# Minibinder swaps against the toxin YoeB

Target, toxin YoeB from a Candidatus Uhrbacteria bacterium: MPPEILRITEKKHIIPYLEARQLMQQYEKVKAQLLSGDTFRTSFKELNPQNSGIWSFRINKQFRAHSIFNGNTLRVYKIDNHQ

Starting minibinder, 69 residues: MPISEQDRAIILRLLSEFFPDERRADLERFVDQNVTAETRARVIAYLRRALAGDDDFTLDDFEAFLRRL

A model of the two together, with the target as the first chain:
Amino acid sequence: MPPEILRITEKKHIIPYLEARQLMQQYEKVKAQLLSGDTFRTSFKELNPQNSGIWSFRINKQFRAHSIFNGNTLRVYKIDNHQ
Amino acid sequence: MPISEQDRAIILRLLSEFFPDERRADLERFVDQNVTAETRARVIAYLRRALAGDDDFTLDDFEAFLRRL
């Protein structure tokens, strides 16, 4: 079971990346869903291997965020383009 | 004493976020030569913290960390 998500932060390059691709509105919506506890609609899951500590969630059909916990803070460190 | 396959996989997964796929074989050798069952938990914690941080991470940084263990 992952920790409860109480805060979401981003590494310094994440927001510029999302802005450049016009993804901020979708990203903000997904963050709100995660903070409300909706791990199903966001496809929030731990990436292999088991216990890696790396969690992904879907921004839209094309983009996913990769993240890691520090306590109850989820920190987004990479945006992945899965075409 | 060598680390478990599970811990090895976790460490290599975390290192893959810092280095290109072409370095995979070198990273595998580096992990096998330098990480032990005694130090594995500290190595995993270090790599997770490095991944969450805003500073660049290099093999020199990782090697310096390992020398301090």

The site combined a target loop running from Asn48 to Ile54, strand residues including Ile68, Arg75, Tyr77 and Lys78, and a second loop bearing Lys11 and Lys12. The binder's helix 1 lay along the first loop and reached Tyr77 and Lys78. Its helix 3 touched that loop and the strands, and with the following turn met Lys11 and Lys12.

All structures and outcomes here were predicted by a model, and none was measured. Each variant was made from the best design so far and compared with it.

## I10L + L51V

With I10L + L51V, predicted binding was far weaker. The binder's Ile10 had rested on the target's Asn51 and Ser52, while its Leu51 had lain against Tyr77 and made a backbone hydrogen bond to Lys11. The model could not place the variant reliably. Both swaps kept hydrophobic side chains, so shape may have mattered. The starting design stayed.

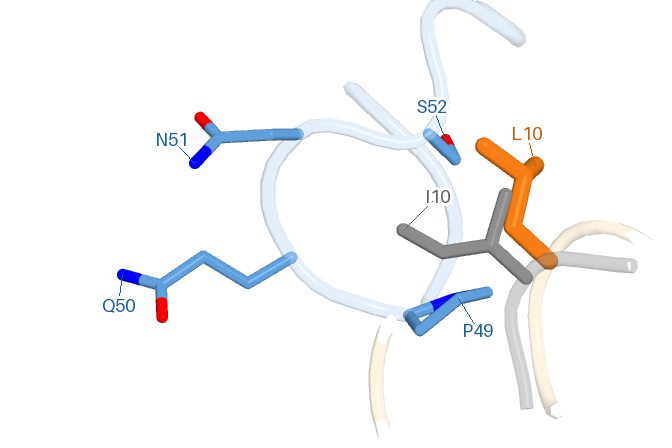
I10L beside target Pro49 to Ser52, with the old side chain gray, the new one orange and target residues blue. In every panel, a dashed line is a polar contact in that particular model; the text goes by what most predictions agree on, which may be fewer bonds.

## Q6H + R48H

Q6H + R48H improved the modelled interface. The binder's His6 kept glutamine's hydrogen bond to the backbone of target Gln50 and added packing against that residue, a possible source of the gain. Binder His48 still touched Ile68 and bonded to the Ser52 backbone, but lacked arginine's bond to Asn51. The binder's Arg13 also lost its bond to target Asn48. Both swaps were carried forward, their separate effects unknown.

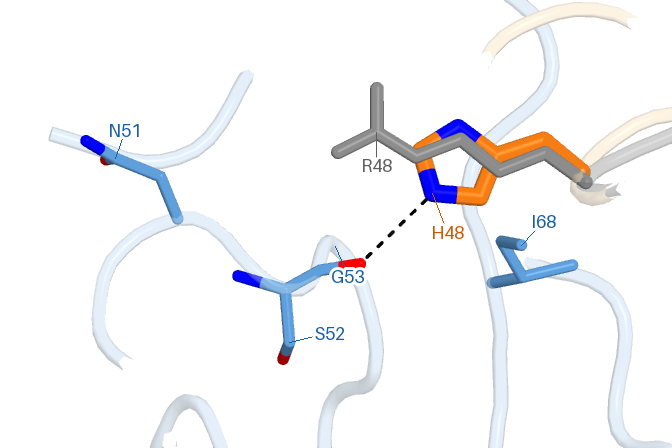
R48H with target Asn51, Ser52, Gly53 and Ile68.

## R13K + R23Q + A52I

The variant R13K + R23Q + A52I was more likely to bind, by the model. Binder Lys13 lay against the target's Leu47 and Pro49, where arginine had touched Pro49 and Ile54. Binder Ile52 kept the backbone bond to Arg75, and its larger side chain reached Asn70. Position 23 had no lasting contact either way. Elsewhere, the binder's Glu17 gained a hydrogen bond to His66, and its Ala50 one to Lys11. All three swaps were kept.

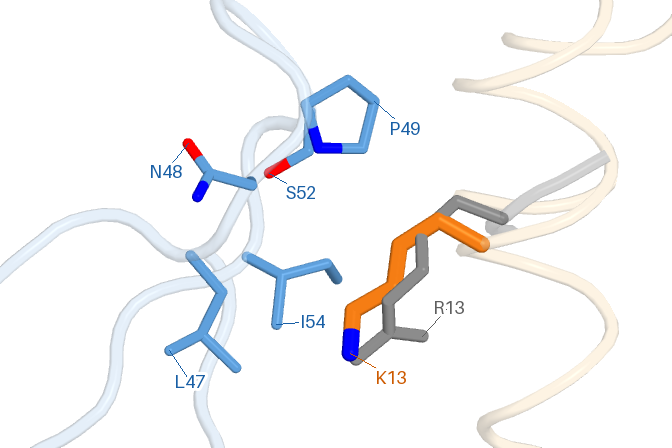
R13K with target Leu47, Asn48, Pro49, Ser52 and Ile54.

## E17Y + L51E + G53M

After E17Y + L51E + G53M, the modelled interface deteriorated sharply, and no dependable pose emerged. The binder's Glu17 had hydrogen-bonded to the target's His66 and Tyr77 and formed a salt bridge with Lys78, which tyrosine cannot do. Binder Leu51 had covered Ile68 and Tyr77, probably poor neighbours for a carboxylate. Methionine added bulk where binder Gly53 had bonded to Lys11. The swaps were dropped.

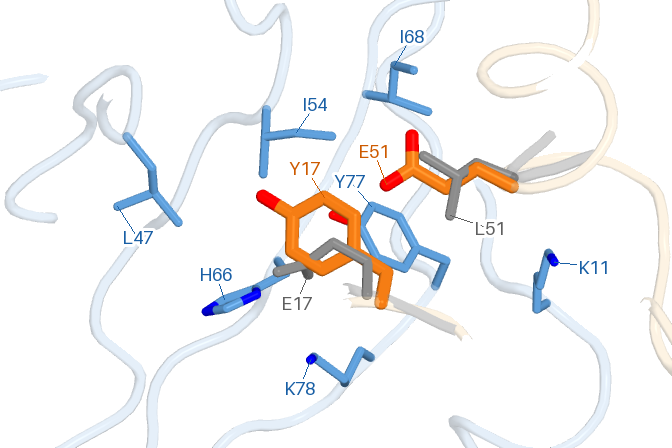
E17Y and L51E, with the variant laid onto the earlier design's pose, near target Lys11, His66, Ile68, Tyr77 and Lys78.

## H6L + A9L + D54Q

Predicted binding was weaker for H6L + A9L + D54Q. Binder Leu6 only grazed the target's Pro49 and Gln50, without histidine's hydrogen bond, while Leu9 sat on Pro49 as alanine had. Binder Gln54 gave up aspartate's salt bridge to Arg75 and bond to Lys12. Its backbone bonded to Lys11, but that of binder Gly53 no longer did. The lost polar contacts plausibly explained the decline, and nothing was kept.

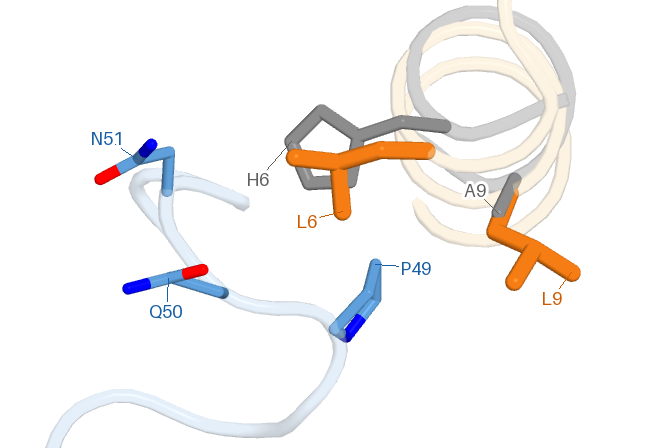
H6L and A9L beside target Pro49, Gln50 and Asn51.

## I10T + K13Y

I10T + K13Y made the design much less likely to bind, by the model. The binder's Ile10 had nestled against target Pro49, Asn51 and Ser52, and its Lys13 against Leu47 and Pro49. Threonine offers less hydrophobic surface, and tyrosine is bulkier and stiffer than lysine. Either might have spoiled the fit to the loop, but the pose was too uncertain to tell. Both were discarded.

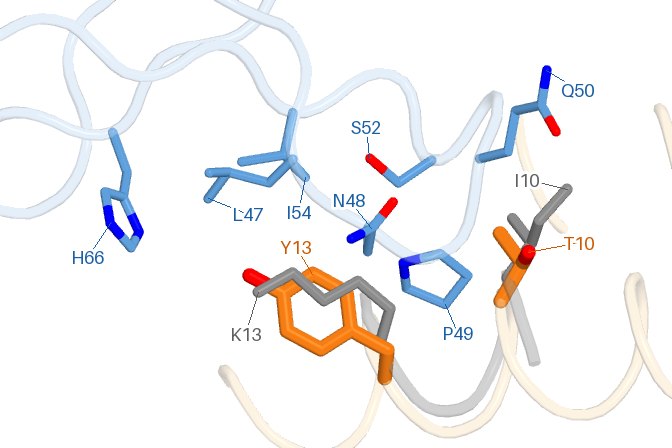
K13Y and I10T with the target's Leu47 to Gln50, Ser52, Ile54 and His66.

## A9V + K13I + L51I

A9V + K13I + L51I left predicted binding about the same. Binder Val9 only brushed the target's Pro49, and Ile13 kept Pro49 but lost Leu47. Binder Ile51 preserved leucine's contacts, while neighbouring Ile52 gained packing on Ile68 and Arg75. The binder's Glu17 lost its hydrogen bonds to His66 and Tyr77. Gains and losses may have cancelled, and the best design so far stood.

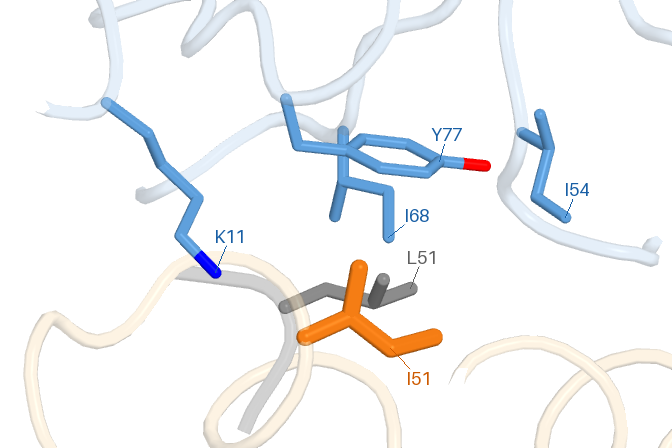
L51I among target Lys11, Ile54, Ile68 and Tyr77.

## K13Q + E17L + G53Q

The modelled interface deteriorated greatly with K13Q + E17L + G53Q, which was set aside. Binder Gln13 traded packing for a hydrogen bond to the backbone of target Asn48. Binder Leu17 touched Ile54, Ile68 and Tyr77 but lacked glutamate's polar bonds, and Gln53 lost glycine's bond to Lys11. The binder's Asp21 took over the Lys78 salt bridge, though it came close to the target's like-charged Asp80. The new contacts apparently could not replace the old.

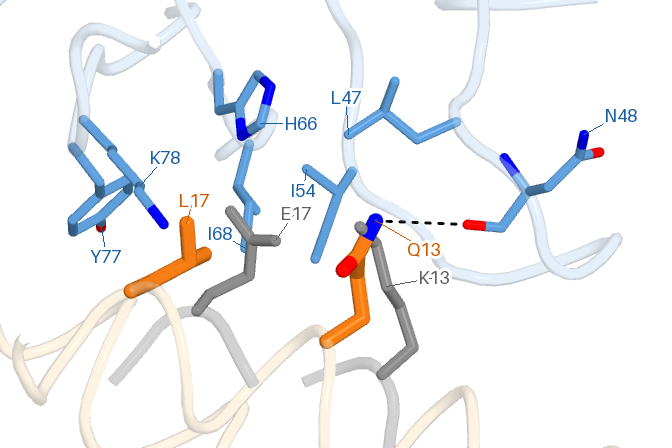
E17L and K13Q with target Leu47, Asn48, Ile54, His66, Ile68, Tyr77 and Lys78.

## H6S + E17L + H48Q

For H6S + E17L + H48Q, predicted binding was far weaker, with no trustworthy pose. Serine was much shorter than the binder histidine that had met target Gln50, and glutamine replaced the ring resting on Ile68. Leucine at binder position 17 again removed the charge facing Lys78, a reasonable but unproven cause. None was adopted.

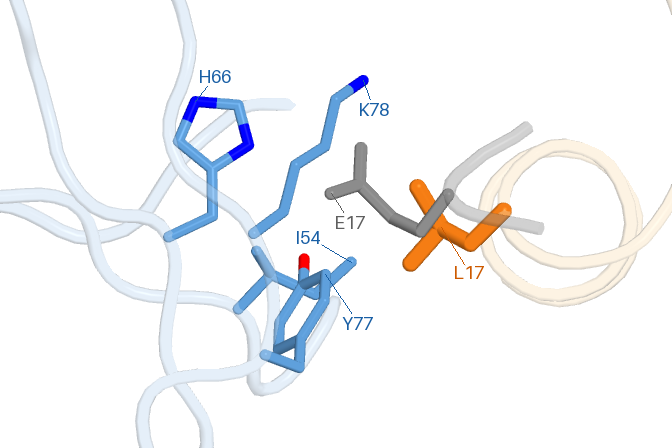
E17L near target Ile54, His66, Tyr77 and Lys78.

## A9I + E17F

A9I + E17F lowered the modelled likelihood of binding and was not kept. Binder Ile9 stayed on the target's Pro49, while the binder's Lys13 shifted from Leu47 and Pro49 to Ile54. Binder Phe17 lay against the target's Lys11, His13 and Tyr77, but made neither hydrogen bonds nor a salt bridge. Aromatic packing seemed a poor substitute for glutamate here.

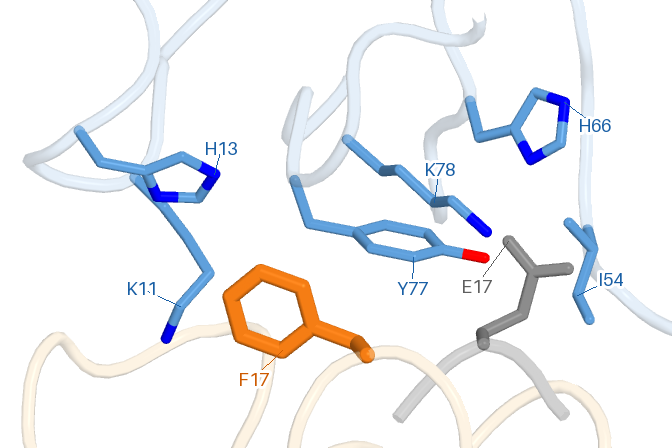
E17F with target Lys11, His13, Ile54, His66, Tyr77 and Lys78.

## L14Y + E17Q + A50V

With L14Y + E17Q + A50V, the modelled interface deteriorated. Binder Tyr14 kept leucine's contact with target Ile54, reached Ile68 and bonded to the Ser52 backbone. Binder Val50 retained the backbone bond to Lys11. Binder Gln17, glutamate's neutral counterpart, still bonded to Tyr77 but lost His66 and the Lys78 salt bridge. This suggested that the charge mattered, though the swaps were not separated. The variant was dropped.

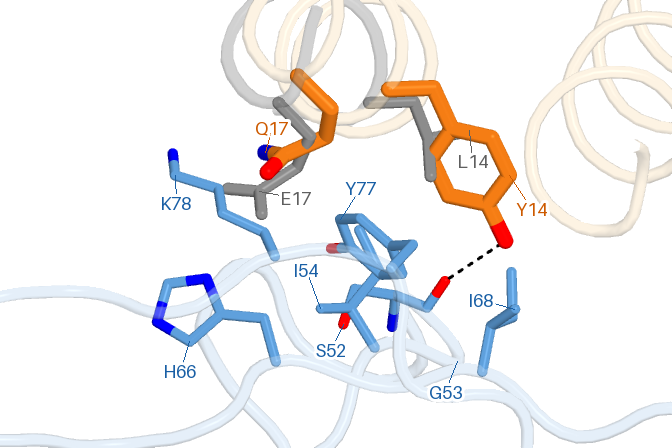
E17Q and L14Y with target Ser52 to Ile54, His66, Ile68, Tyr77 and Lys78.

## A9F + E17S + H48F

By the model, A9F + E17S + H48F was far less likely to bind. The binder's Phe9 sat on target Pro49, and its Phe48 on target Gly53 and Ile68. Binder Ser17 touched Tyr77 but made none of glutamate's polar bonds. The backbones of binder Ala50 and Leu51 also let go of Lys11. The added rings apparently could not offset these losses, and were discarded along with the serine.

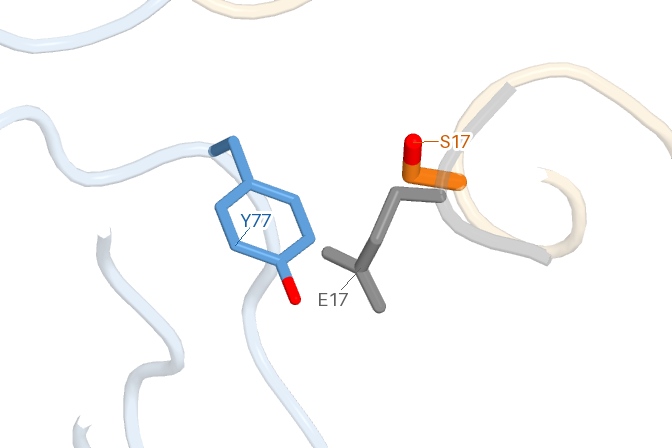
E17S beside target Tyr77, with the old binder laid onto the new pose.

## H48Q

H48Q alone made no real difference to predicted binding. Binder Gln48 rested on the target's Ile68 just as histidine had, so the ring seemed dispensable. This also pointed toward the other swaps as the trouble in H6S + E17L + H48Q. Histidine stayed.

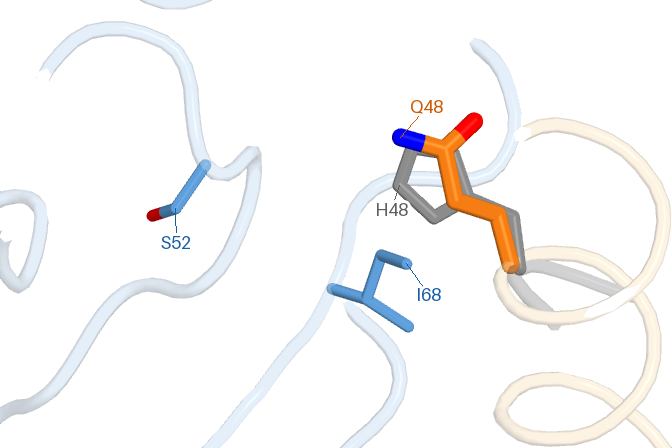
H48Q with target Ser52 and Ile68.

## L14Q

The modelled interface was essentially as good with L14Q. Binder Gln14 kept leucine's contact with target Ile54 and added a hydrogen bond to the Ser52 backbone, while binder Ile10 lost touch with Pro49. The position evidently tolerated a neutral polar group, perhaps because the new bond offset the cost of burying it. Leucine was retained.

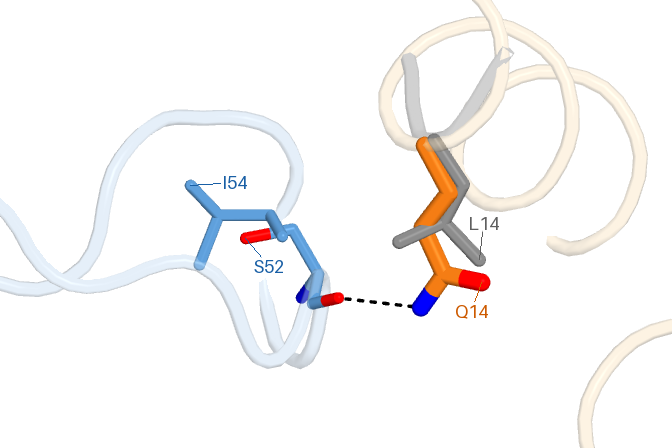
L14Q with target Ser52 and Ile54.

## I10L + L51Y

I10L + L51Y gave much weaker predicted binding. Binder Leu10 kept the target's Pro49 and Ser52 but lost Asn51, and binder Ala9 came off Pro49. Binder Tyr51 still covered Ile68 and Tyr77, but without the backbone bond to Lys11, perhaps because its bulk displaced the main chain. I10L had now featured in two steep declines, though never alone. Neither swap was kept.

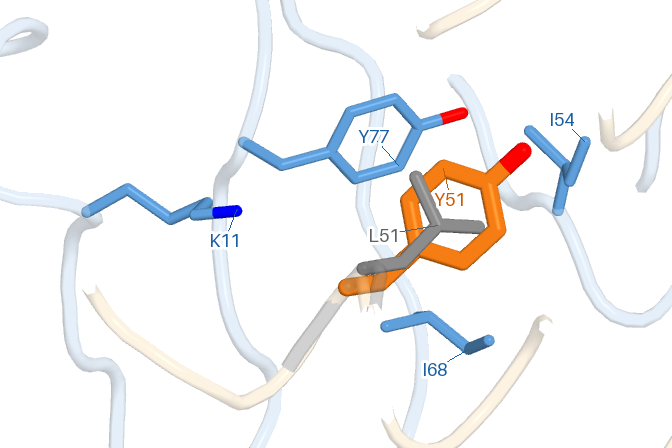
L51Y among target Lys11, Ile54, Ile68 and Tyr77.

## L14E

L14E by itself made the modelled interface deteriorate severely. Binder Glu14 still touched target Ile54, but the binder's Glu17 lost its salt bridge to Lys78. Since similarly sized glutamine had been tolerated, charge was the likely cause. A carboxylate is costly to bury against a hydrophobic residue, and it may also have disturbed Glu17, one helical turn away. Leucine stayed.

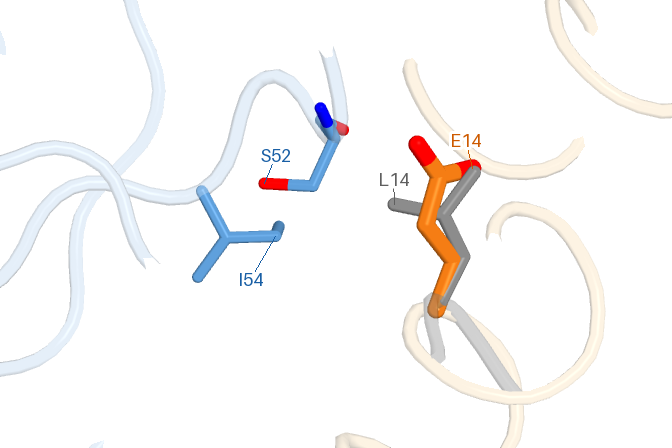
L14E with target Ser52 and Ile54.

## L51I

Predicted binding was stronger with L51I alone. Binder Ile51 made leucine's contacts with the target's Lys11, Ile68 and Tyr77, so the gain probably came from a subtler change of fit. Binder Ile52 again picked up Ile68 and Arg75, and binder Lys13 moved from Leu47 to Ile54. Binder Glu17 lost His66 and Ala50 lost Lys11, but Glu17 kept its Tyr77 bond, unlike in A9V + K13I + L51I. The companion swaps there may have masked the benefit. This became the best design so far.

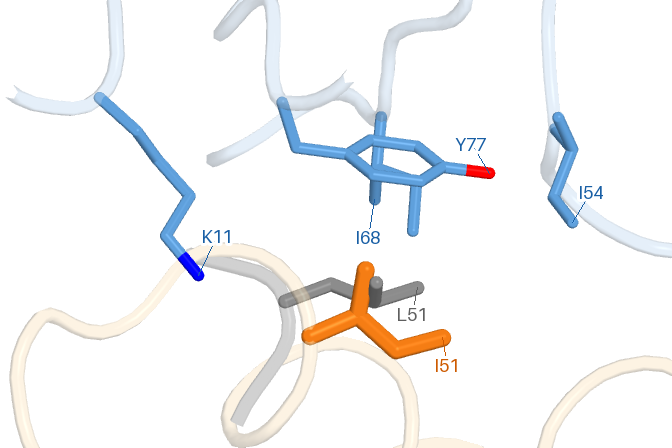
L51I among target Lys11, Ile54, Ile68 and Tyr77.

## A9L + I10M + E17Q

A9L + I10M + E17Q was much less likely to bind, by the model, and had no reliable pose. The binder's Ala9 and Ile10 had fitted against the target loop around Pro49, and both became longer side chains. Glutamine removed binder Glu17's charge opposite Lys78. Crowding and the lost charge could both have contributed. Nothing was carried forward.

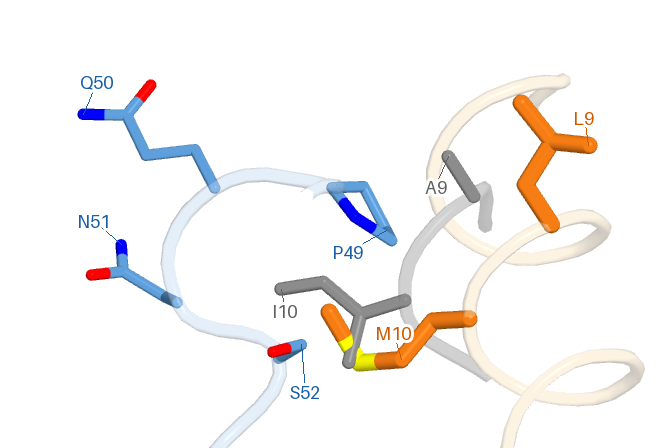
I10M and A9L beside target Pro49 to Ser52.

## F18L + H48R + G53S

The modelled interface improved with F18L + H48R + G53S, and all three were kept. Binder Arg48 stayed on Ile68 and bonded to the backbones of target Asn51 and Ser52, where histidine had reached only Ser52. Binder Ser53 preserved the backbone bond to Lys11, and neighbouring Asp54 gained packing and a hydrogen bond with Lys12. Position 18 had no persistent target contact before or after. No swap could be credited alone, but arginine's return suggested that Q6H had driven the gain from Q6H + R48H.

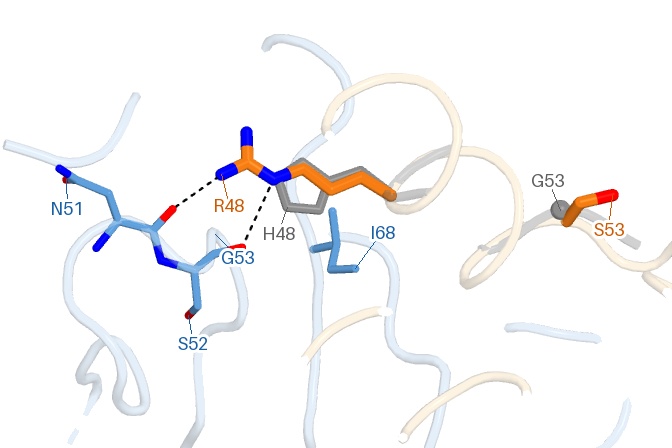
H48R and G53S with the target's Asn51, Ser52, Gly53 and Ile68.

## The resulting design

Best design overall: MPISEHDRAIILKLLSELFPDEQRADLERFVDQNVTAETRARVIAYLRRAIISDDDFTLDDFEAFLRRL

It differed from the start by Q6H + R13K + F18L + R23Q + L51I + A52I + G53S. Its predicted binding was far stronger, and the model placed its interface with confidence.

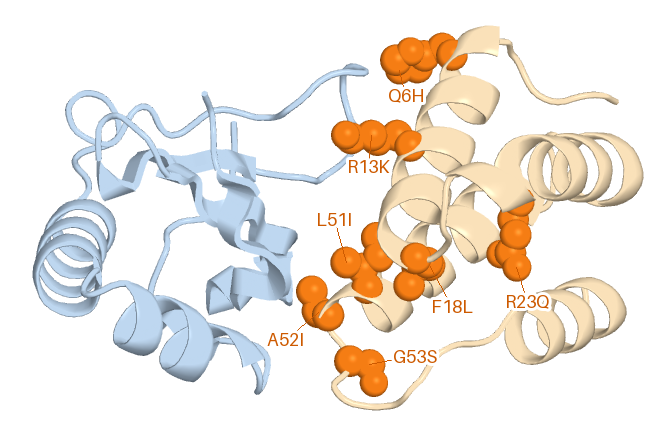
The whole final complex, with the target pale blue, the binder pale orange and side chains that differ from the start as orange spheres.

## What this target wants from a binder

Along the target's Asn48 to Ile54 loop, the predictions favored close packing and hydrogen bonds to the backbone. The binder supplied these with His6 at Gln50, small Ala9 and flexible Lys13 at Pro49, and Ile10 across Pro49, Asn51 and Ser52. Every variant replacing Ile10 fared far worse, though always with other swaps present. Binder position 14, on Ile54, accepted leucine or glutamine but not glutamate. Position 48 accepted arginine, histidine or glutamine against Ile68, with arginine also bonding to both Asn51 and Ser52.

On the strands, the predictions favored isoleucines at binder positions 51 and 52 over Ile68 and Tyr77, with the evidence clearest for 51. They also favored acids facing the target's basic residues: binder Glu17 at Tyr77 and Lys78, and binder Asp54 at Arg75. No variant lacking either acid held its ground, although neither was swapped alone. A small residue at binder position 53 was compatible with the backbone bond to Lys11.

The changes to avoid, by the model, were a negative charge at binder position 14 and, less certainly, replacing Ile10, trading either acid for a neutral side chain, or putting a bulky or charged residue at 51 or a long one at 53.